Q: The target is a nitroreductase from Actinomycetes, with this sequence: MGFRALVLTTTGAKTGAERTTPVGYFPDEDGSWLIVASANGAAGNPGWYYNIGAHPDKVRAEVDGRTVAVAPQQLRGPEREAAWKRITAAAPRFAQYQKKTDRELPIIRLTPQY

The starting binder is this nanobody: EVQLVESGGGLVQPGRSLTLSCAASGFTFIDYQMGWYRQAPGKQRELVAAIDDIVIYYADSVKGRFTISRDNAKNSIYLQMNSLRPEDTALYYCAATLILDPDIRYWGQGTQVTVSS

How does it sit on the target?

A: Binder residues Gln33, Leu47, Ala50, Val55 and Tyr57 gather around the target's Pro22. In the CDR2 loop, Ile54 lies among the target's Phe3, Arg93, Phe94 and Tyr97. CDR3 runs past the target's Ala39 and Gly47, and its Asp103 forms a salt bridge with target Arg19. Numbering is sequential along each chain, with no antibody scheme applied. All structures and outcomes here come from computation rather than measurement.

Q: With that as the baseline, what happens on changing alanine 50 to phenylalanine and valine 55 to tyrosine, both in CDR2?

A: The variant is predicted to bind more weakly. Both original residues rest on target Pro22, and Val55 also meets target Val23. Two aromatic rings may crowd this spot, but the variant has no reliable placement to confirm it.

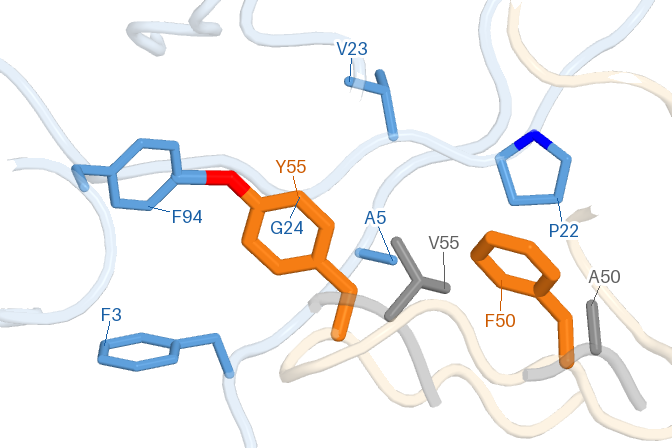
Valine 55 to tyrosine and alanine 50 to phenylalanine near target Pro22 and Val23, with old side chains gray, new ones orange and target residues blue. Throughout, dashed lines are the polar contacts of just the one model drawn; the description keeps to bonds found in a majority of the models.

Q: What about isoleucine 54 to phenylalanine in CDR2, with leucine 100 to glycine in CDR3?

A: The pair is predicted to be neutral, so the baseline stays. Phe54 reaches the target's Gly24 and Phe26 but leaves its Tyr97. Gly100 gives up leucine's contacts with target Ala39, Ala42 and Gly44, and a backbone hydrogen bond to target Gly47. A gain and a loss may be cancelling.

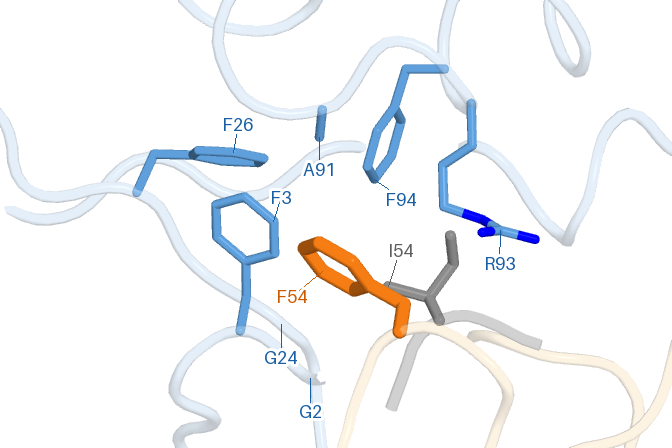
Isoleucine 54 to phenylalanine, with target Phe3, Phe26 and Phe94.

Q: And glutamine 33 to valine, in CDR1?

A: That is expected to hurt greatly. Gln33 lies against target Pro22 and hydrogen-bonds to its backbone. Valine's short, nonpolar side chain cannot make that bond, a likely cause, though how the variant sits is uncertain.

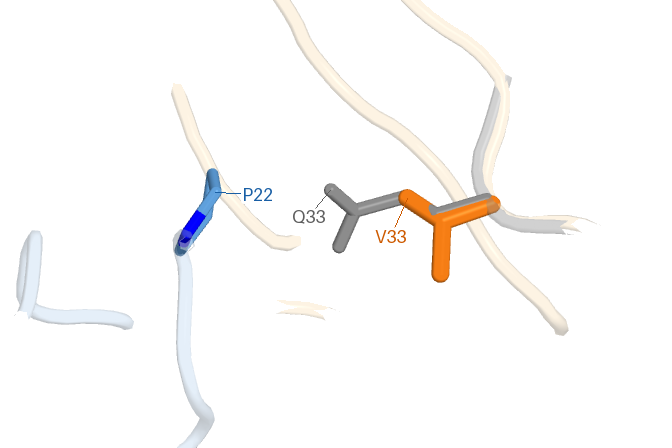
Glutamine 33 to valine beside target Pro22, overlaid on the baseline's pose.

Q: Suppose glutamine 33 to valine comes with aspartate 103 to glutamate, in CDR3?

A: This too is strongly disfavored by the calculation. Glutamate keeps the charge that pairs with target Arg19, but no dependable structure shows whether the bridge survives. Since Val33 is so costly alone, little can be learned about Glu103.

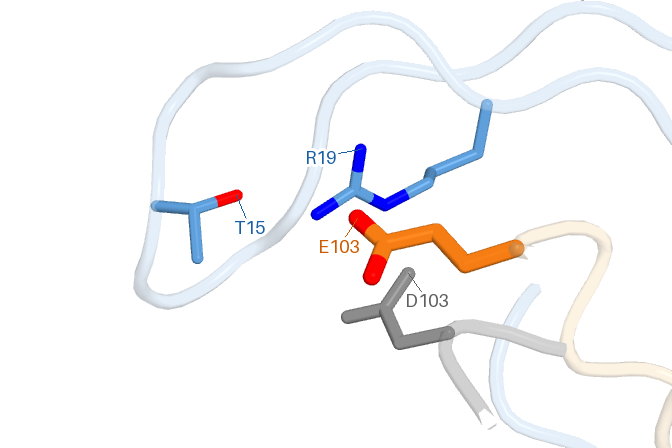
Aspartate 103 to glutamate near target Thr15 and Arg19, overlaid on the baseline's pose.

Q: How does tyrosine 57 to valine fare, in CDR2?

A: It gives a far poorer predicted binder. The tyrosine spans a nonpolar patch formed by target Ala5, Val7 and Pro22. The variant cannot be placed with confidence, but valine is probably too small to cover that surface.

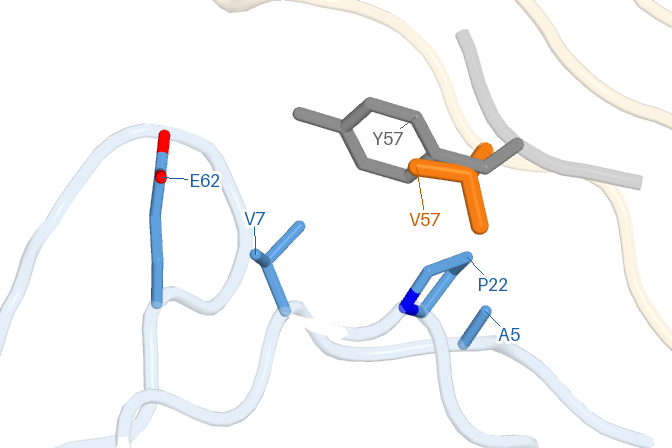
Tyrosine 57 to valine, with target Ala5, Val7 and Pro22.

Q: What of isoleucine 56 to histidine in CDR2, plus proline 102 to serine in CDR3?

A: Together they are predicted to be highly deleterious. Ile56 leans on target Met1 and Gly2, while Pro102 only grazes target Thr21 and Gly47. Histidine is more polar and serine more flexible, but the binding arrangement is unresolved and neither can be singled out.

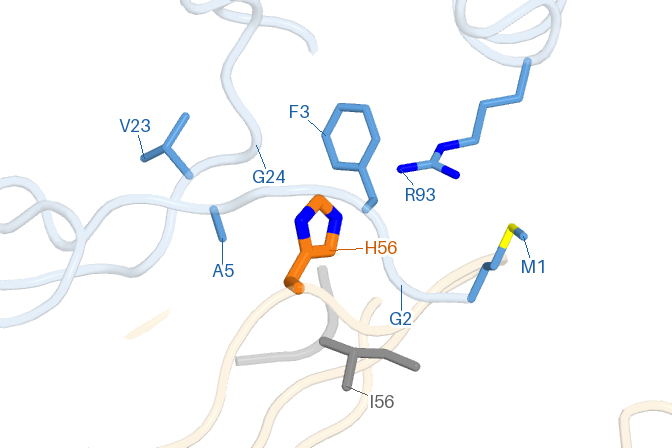
Isoleucine 56 to histidine, with target Met1, Gly2 and Phe3.

Q: And aspartate 31 to asparagine in CDR1, with proline 102 to aspartate in CDR3?

A: This variant is predicted to bind much more tightly, and both changes enter the baseline. Where proline hardly met the target, Asp102 contacts its Arg19 and Gly47 and hydrogen-bonds to its Asn51. Binder Asp103 adds a hydrogen bond to target Thr15, and binder Asp53 meets target Asn40. The backbone bond to target Gly47 passes from binder Leu100 to Ile99.

A carboxylate suits a site offering an arginine and a hydrogen-bond donor. Binder residue 31 has no steady contact before or after, so Asp102 is the more obvious explanation, but the pair does not separate their effects.

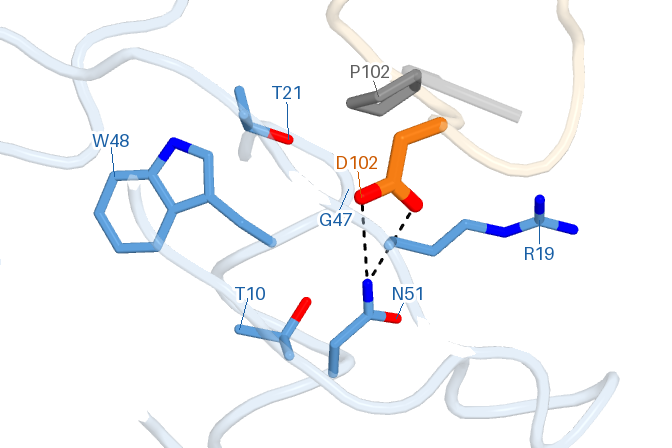
Proline 102 to aspartate, with target Arg19, Gly47 and Asn51.

Q: From that baseline, what does leucine 100 to valine do in CDR3?

A: It is expected to hurt. Leucine reaches target Ala42 and Gly44, whereas valine meets target Ala39. Binder Asp102 gains hydrogen bonds to target Thr21 and Trp48, but binder Ile99 loses its bond to target Gly47, and binder Tyr57 leaves target Pro22. Valine branches close to the backbone and may shift the loop unfavorably.

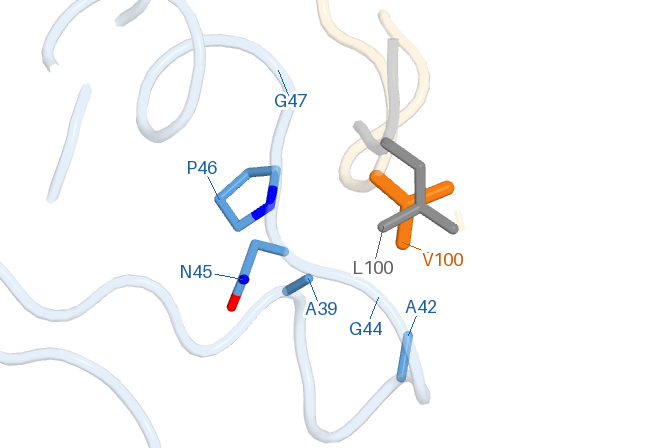
Leucine 100 to valine, with target Ala39, Ala42 and Gly44.

Q: How about valine 55 to isoleucine, in CDR2?

A: The calculation disfavors it. The side chain stays on target Pro22 but trades the target's Val23 for its Ala5. This suggests a space sized for valine, consistent with the earlier variant carrying tyrosine here.

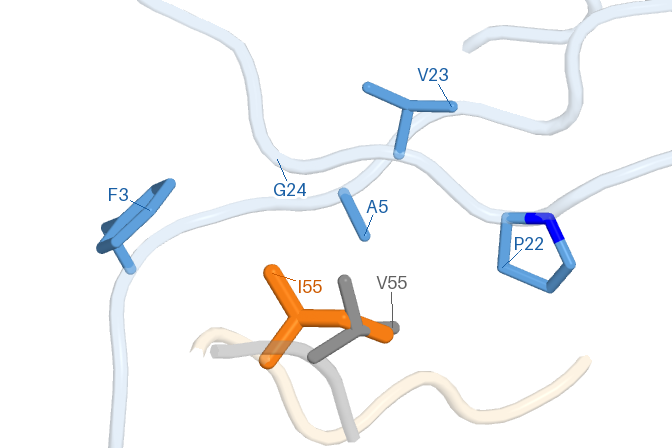
Valine 55 to isoleucine, with target Ala5, Pro22 and Val23.

Q: What if isoleucine 54 to phenylalanine is paired with isoleucine 99 to glutamate, in CDR3?

A: Predicted binding is much weaker. Phe54 stays among the target's aromatic rings but lacks the backbone bond to its Phe3. Glu99 keeps the bond to target Gly47 and loses contact with target Ala39, while binder Val55 leaves target Val23. A charge may be ill suited to the nonpolar spot that Ile99 covers.

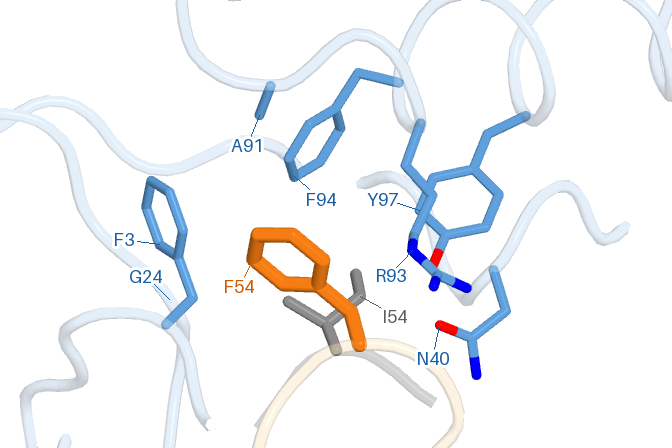
Isoleucine 54 to phenylalanine, with target Phe3, Arg93, Phe94 and Tyr97.

Q: And isoleucine 30 to aspartate, in CDR1?

A: The change is predicted to be deleterious. Ile30 just brushes target Asn40, and aspartate makes no lasting contact. Binder Asp53 loses target Asn40, binder Asp102 loses target Gly47, and the backbone bond to that glycine returns from binder Ile99 to Leu100. The effect may be indirect, since the local contacts explain little.

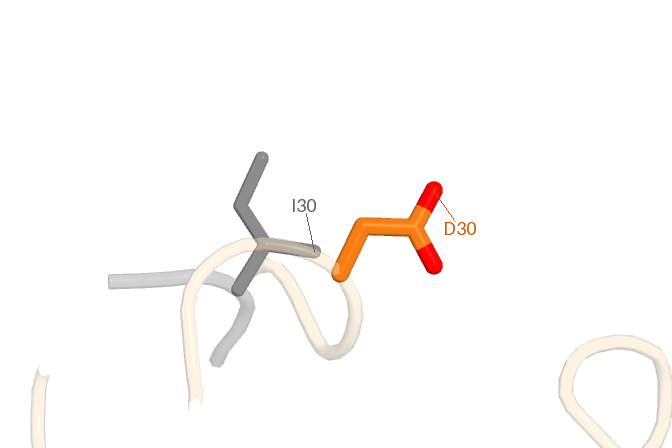
Isoleucine 30 to aspartate, with no target residue near enough to draw.

Q: What comes of isoleucine 54 to phenylalanine alongside leucine 100 to valine?

A: The result is a much poorer predicted binder. Phe54 adds target Gly24, Phe26 and Arg93 while leaving target Tyr97. Val100 keeps only target Ala42, binder Ile99 loses its bond to target Gly47, and binder Asp102 comes off target Arg19. The disturbed CDR3 partly echoes the effect of Val100 alone.

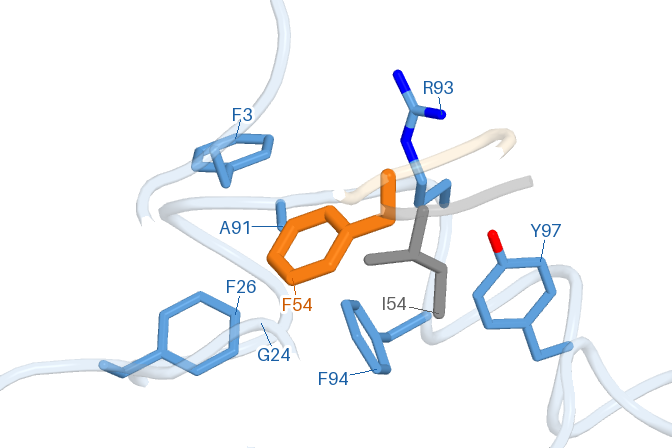
Isoleucine 54 to phenylalanine, with target Gly24, Phe26 and Arg93.

Q: How about isoleucine 56 to phenylalanine in CDR2, with aspartate 103 to serine in CDR3?

A: These are expected to hurt badly. In the baseline, Ile56 touches target Met1, and Asp103 bonds to target Thr15 and Arg19. Serine cannot form a salt bridge, a plausible cost, but without a trustworthy structure the bulkier Phe56 is also suspect.

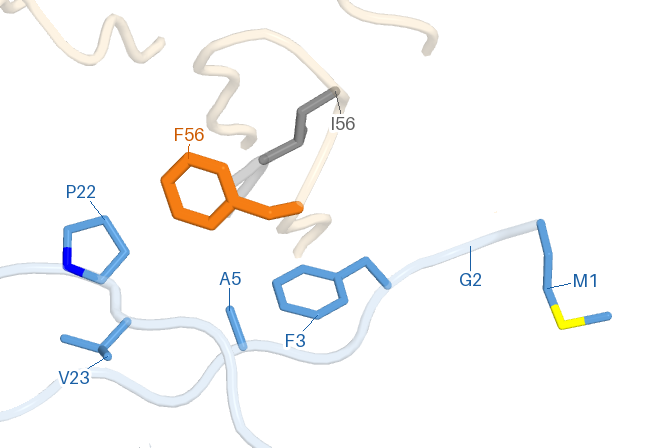
Isoleucine 56 to phenylalanine, with target Met1, Gly2 and Phe3.

Q: And aspartate 53 to isoleucine in CDR2, with aspartate 102 to serine in CDR3?

A: The calculation strongly disfavors the pair. Asp53 hydrogen-bonds to target Tyr97, which an isoleucine side chain cannot do, and Ser102 removes the negative charge beside target Arg19. Either loss could matter, and the variant's position on the target is unclear.

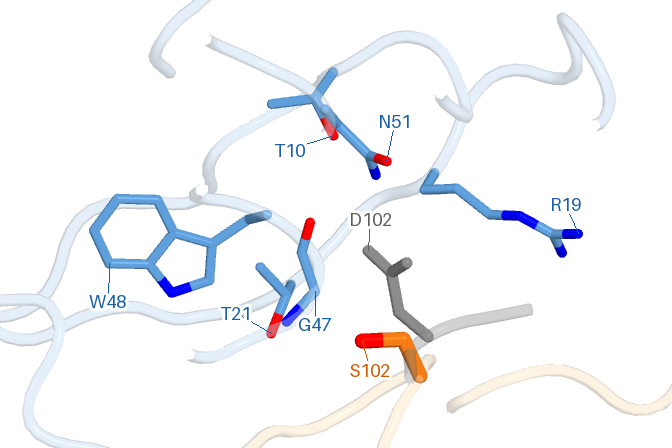
Aspartate 102 to serine, with target Arg19, Gly47 and Asn51.

Q: What about tyrosine 57 to phenylalanine in CDR2 and aspartate 101 to serine in CDR3?

A: This variant is predicted to bind far more weakly. Phe57 covers the same target residues as tyrosine, and Ser101, like aspartate, only skims target Gly47. Elsewhere, the contact from binder Asp53 to target Asn40 and the bond from binder Asp103 to target Thr15 disappear, and the Gly47 backbone bond moves to binder Leu100. These modest shifts do not readily explain so large a drop.

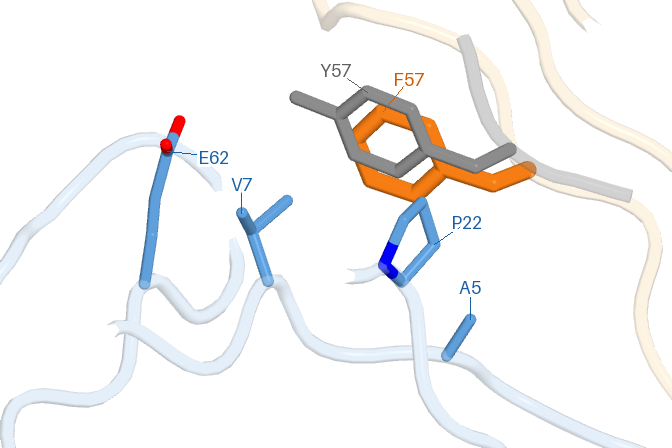
Tyrosine 57 to phenylalanine, with target Ala5, Val7, Pro22 and Glu62.

Q: Within CDR3, what do leucine 100 to phenylalanine and aspartate 101 to glutamate do?

A: They are predicted to be very deleterious. The original residues lie along the target loop bearing Ala42, Gly44 and Gly47. Larger side chains may fit poorly there, although no credible arrangement emerges to check this.

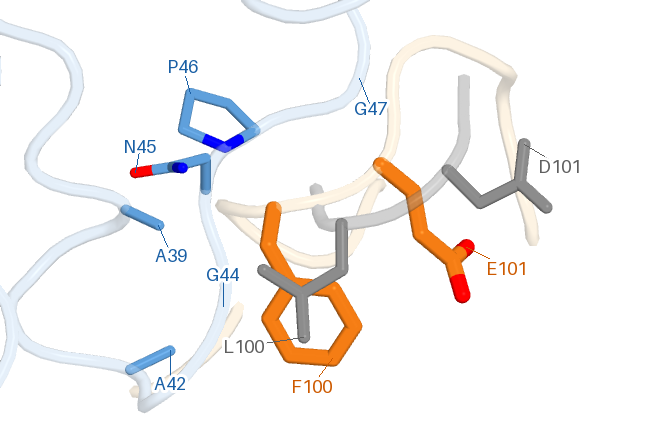
Leucine 100 to phenylalanine and aspartate 101 to glutamate, with target Ala42, Gly44 and Gly47.

Q: And isoleucine 54 to phenylalanine on its own?

A: It is predicted to be beneficial and joins the baseline. The ring keeps the target's Phe3, Phe94 and Tyr97 and adds its Gly24, Phe26 and Ala91. Filling this aromatic pocket apparently outweighs losing the backbone bond to target Phe3 and the contact between binder Leu100 and target Ala42. The earlier variants with Phe54 were therefore probably held back by their changes at binder positions 99 or 100.

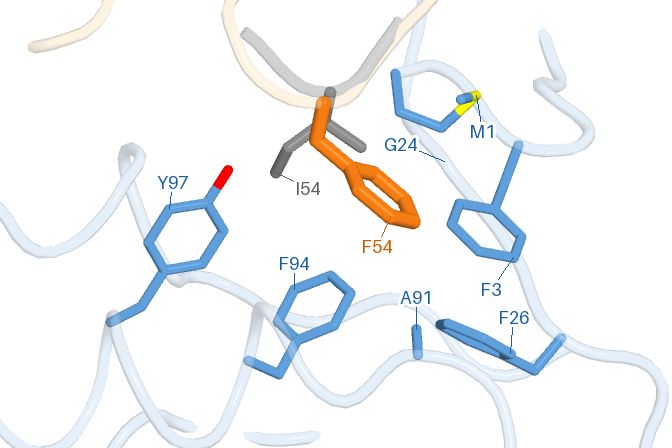
Isoleucine 54 to phenylalanine, with target Phe3, Phe26, Ala91, Phe94 and Tyr97.

Q: What follows from leucine 98 to glycine with leucine 100 to valine, both in CDR3?

A: The combination is expected to hurt severely. Neither residue at 98 steadily touches the target, and Val100 exchanges contact with target Gly44 for a backbone bond to target Gly47. Binder Asp53 and Phe54 both lose packing against target Tyr97, and Asp53 also leaves target Asn40. Glycine may loosen the loop, but valine is already disfavored alone.

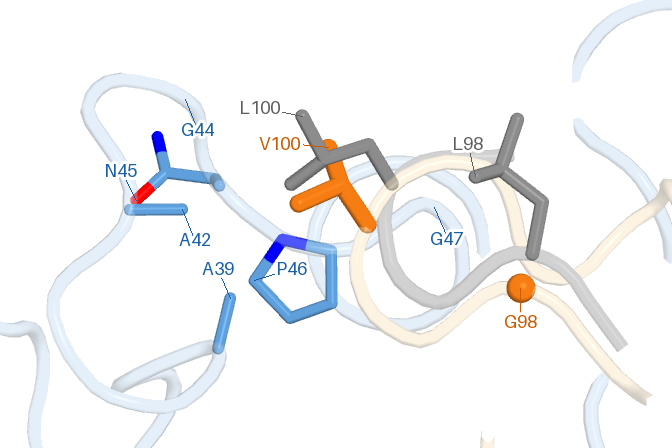
Leucine 100 to valine and leucine 98 to glycine, with target Ala39, Gly44 and Gly47.

Q: Which design comes out best overall?

A: It carries aspartate 31 to asparagine, isoleucine 54 to phenylalanine and proline 102 to aspartate. It is a far better predicted binder than the start, with moderate confidence in the modelled interface.

Its sequence is: EVQLVESGGGLVQPGRSLTLSCAASGFTFINYQMGWYRQAPGKQRELVAAIDDFVIYYADSVKGRFTISRDNAKNSIYLQMNSLRPEDTALYYCAATLILDDDIRYWGQGTQVTVSS

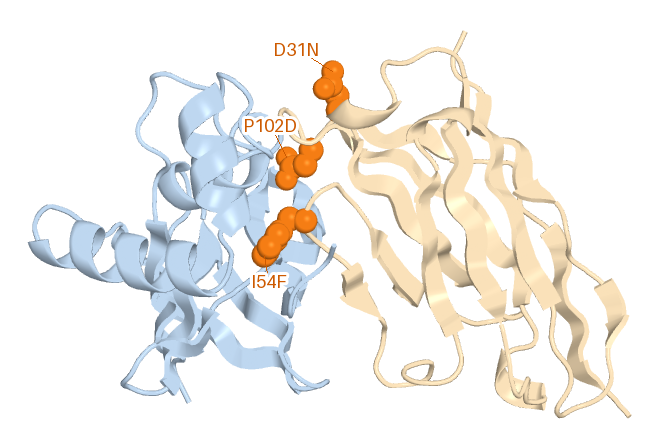
The whole final complex, with the target pale blue, the binder pale orange and side chains that differ from the start as orange spheres.

Q: What does this target want from a binder?

A: Around target Pro22, the predictions favor a binder with a hydrogen-bonding glutamine at 33, a compact valine at 55 and a broad tyrosine at 57. In the target's aromatic pocket, they prefer phenylalanine to isoleucine at binder position 54. They also favor designs with aspartates at 102 and 103, near target Arg19, and at 53, beside target Tyr97, though that evidence comes from paired changes.

Along the target stretch from Ala39 to Gly47, they favor keeping the binder's nonpolar Ile99 and Leu100. They argue against extra bulk around target Pro22, valine at binder position 100, and acidic side chains at binder positions 99 and 30, even though the latter scarcely reaches the target.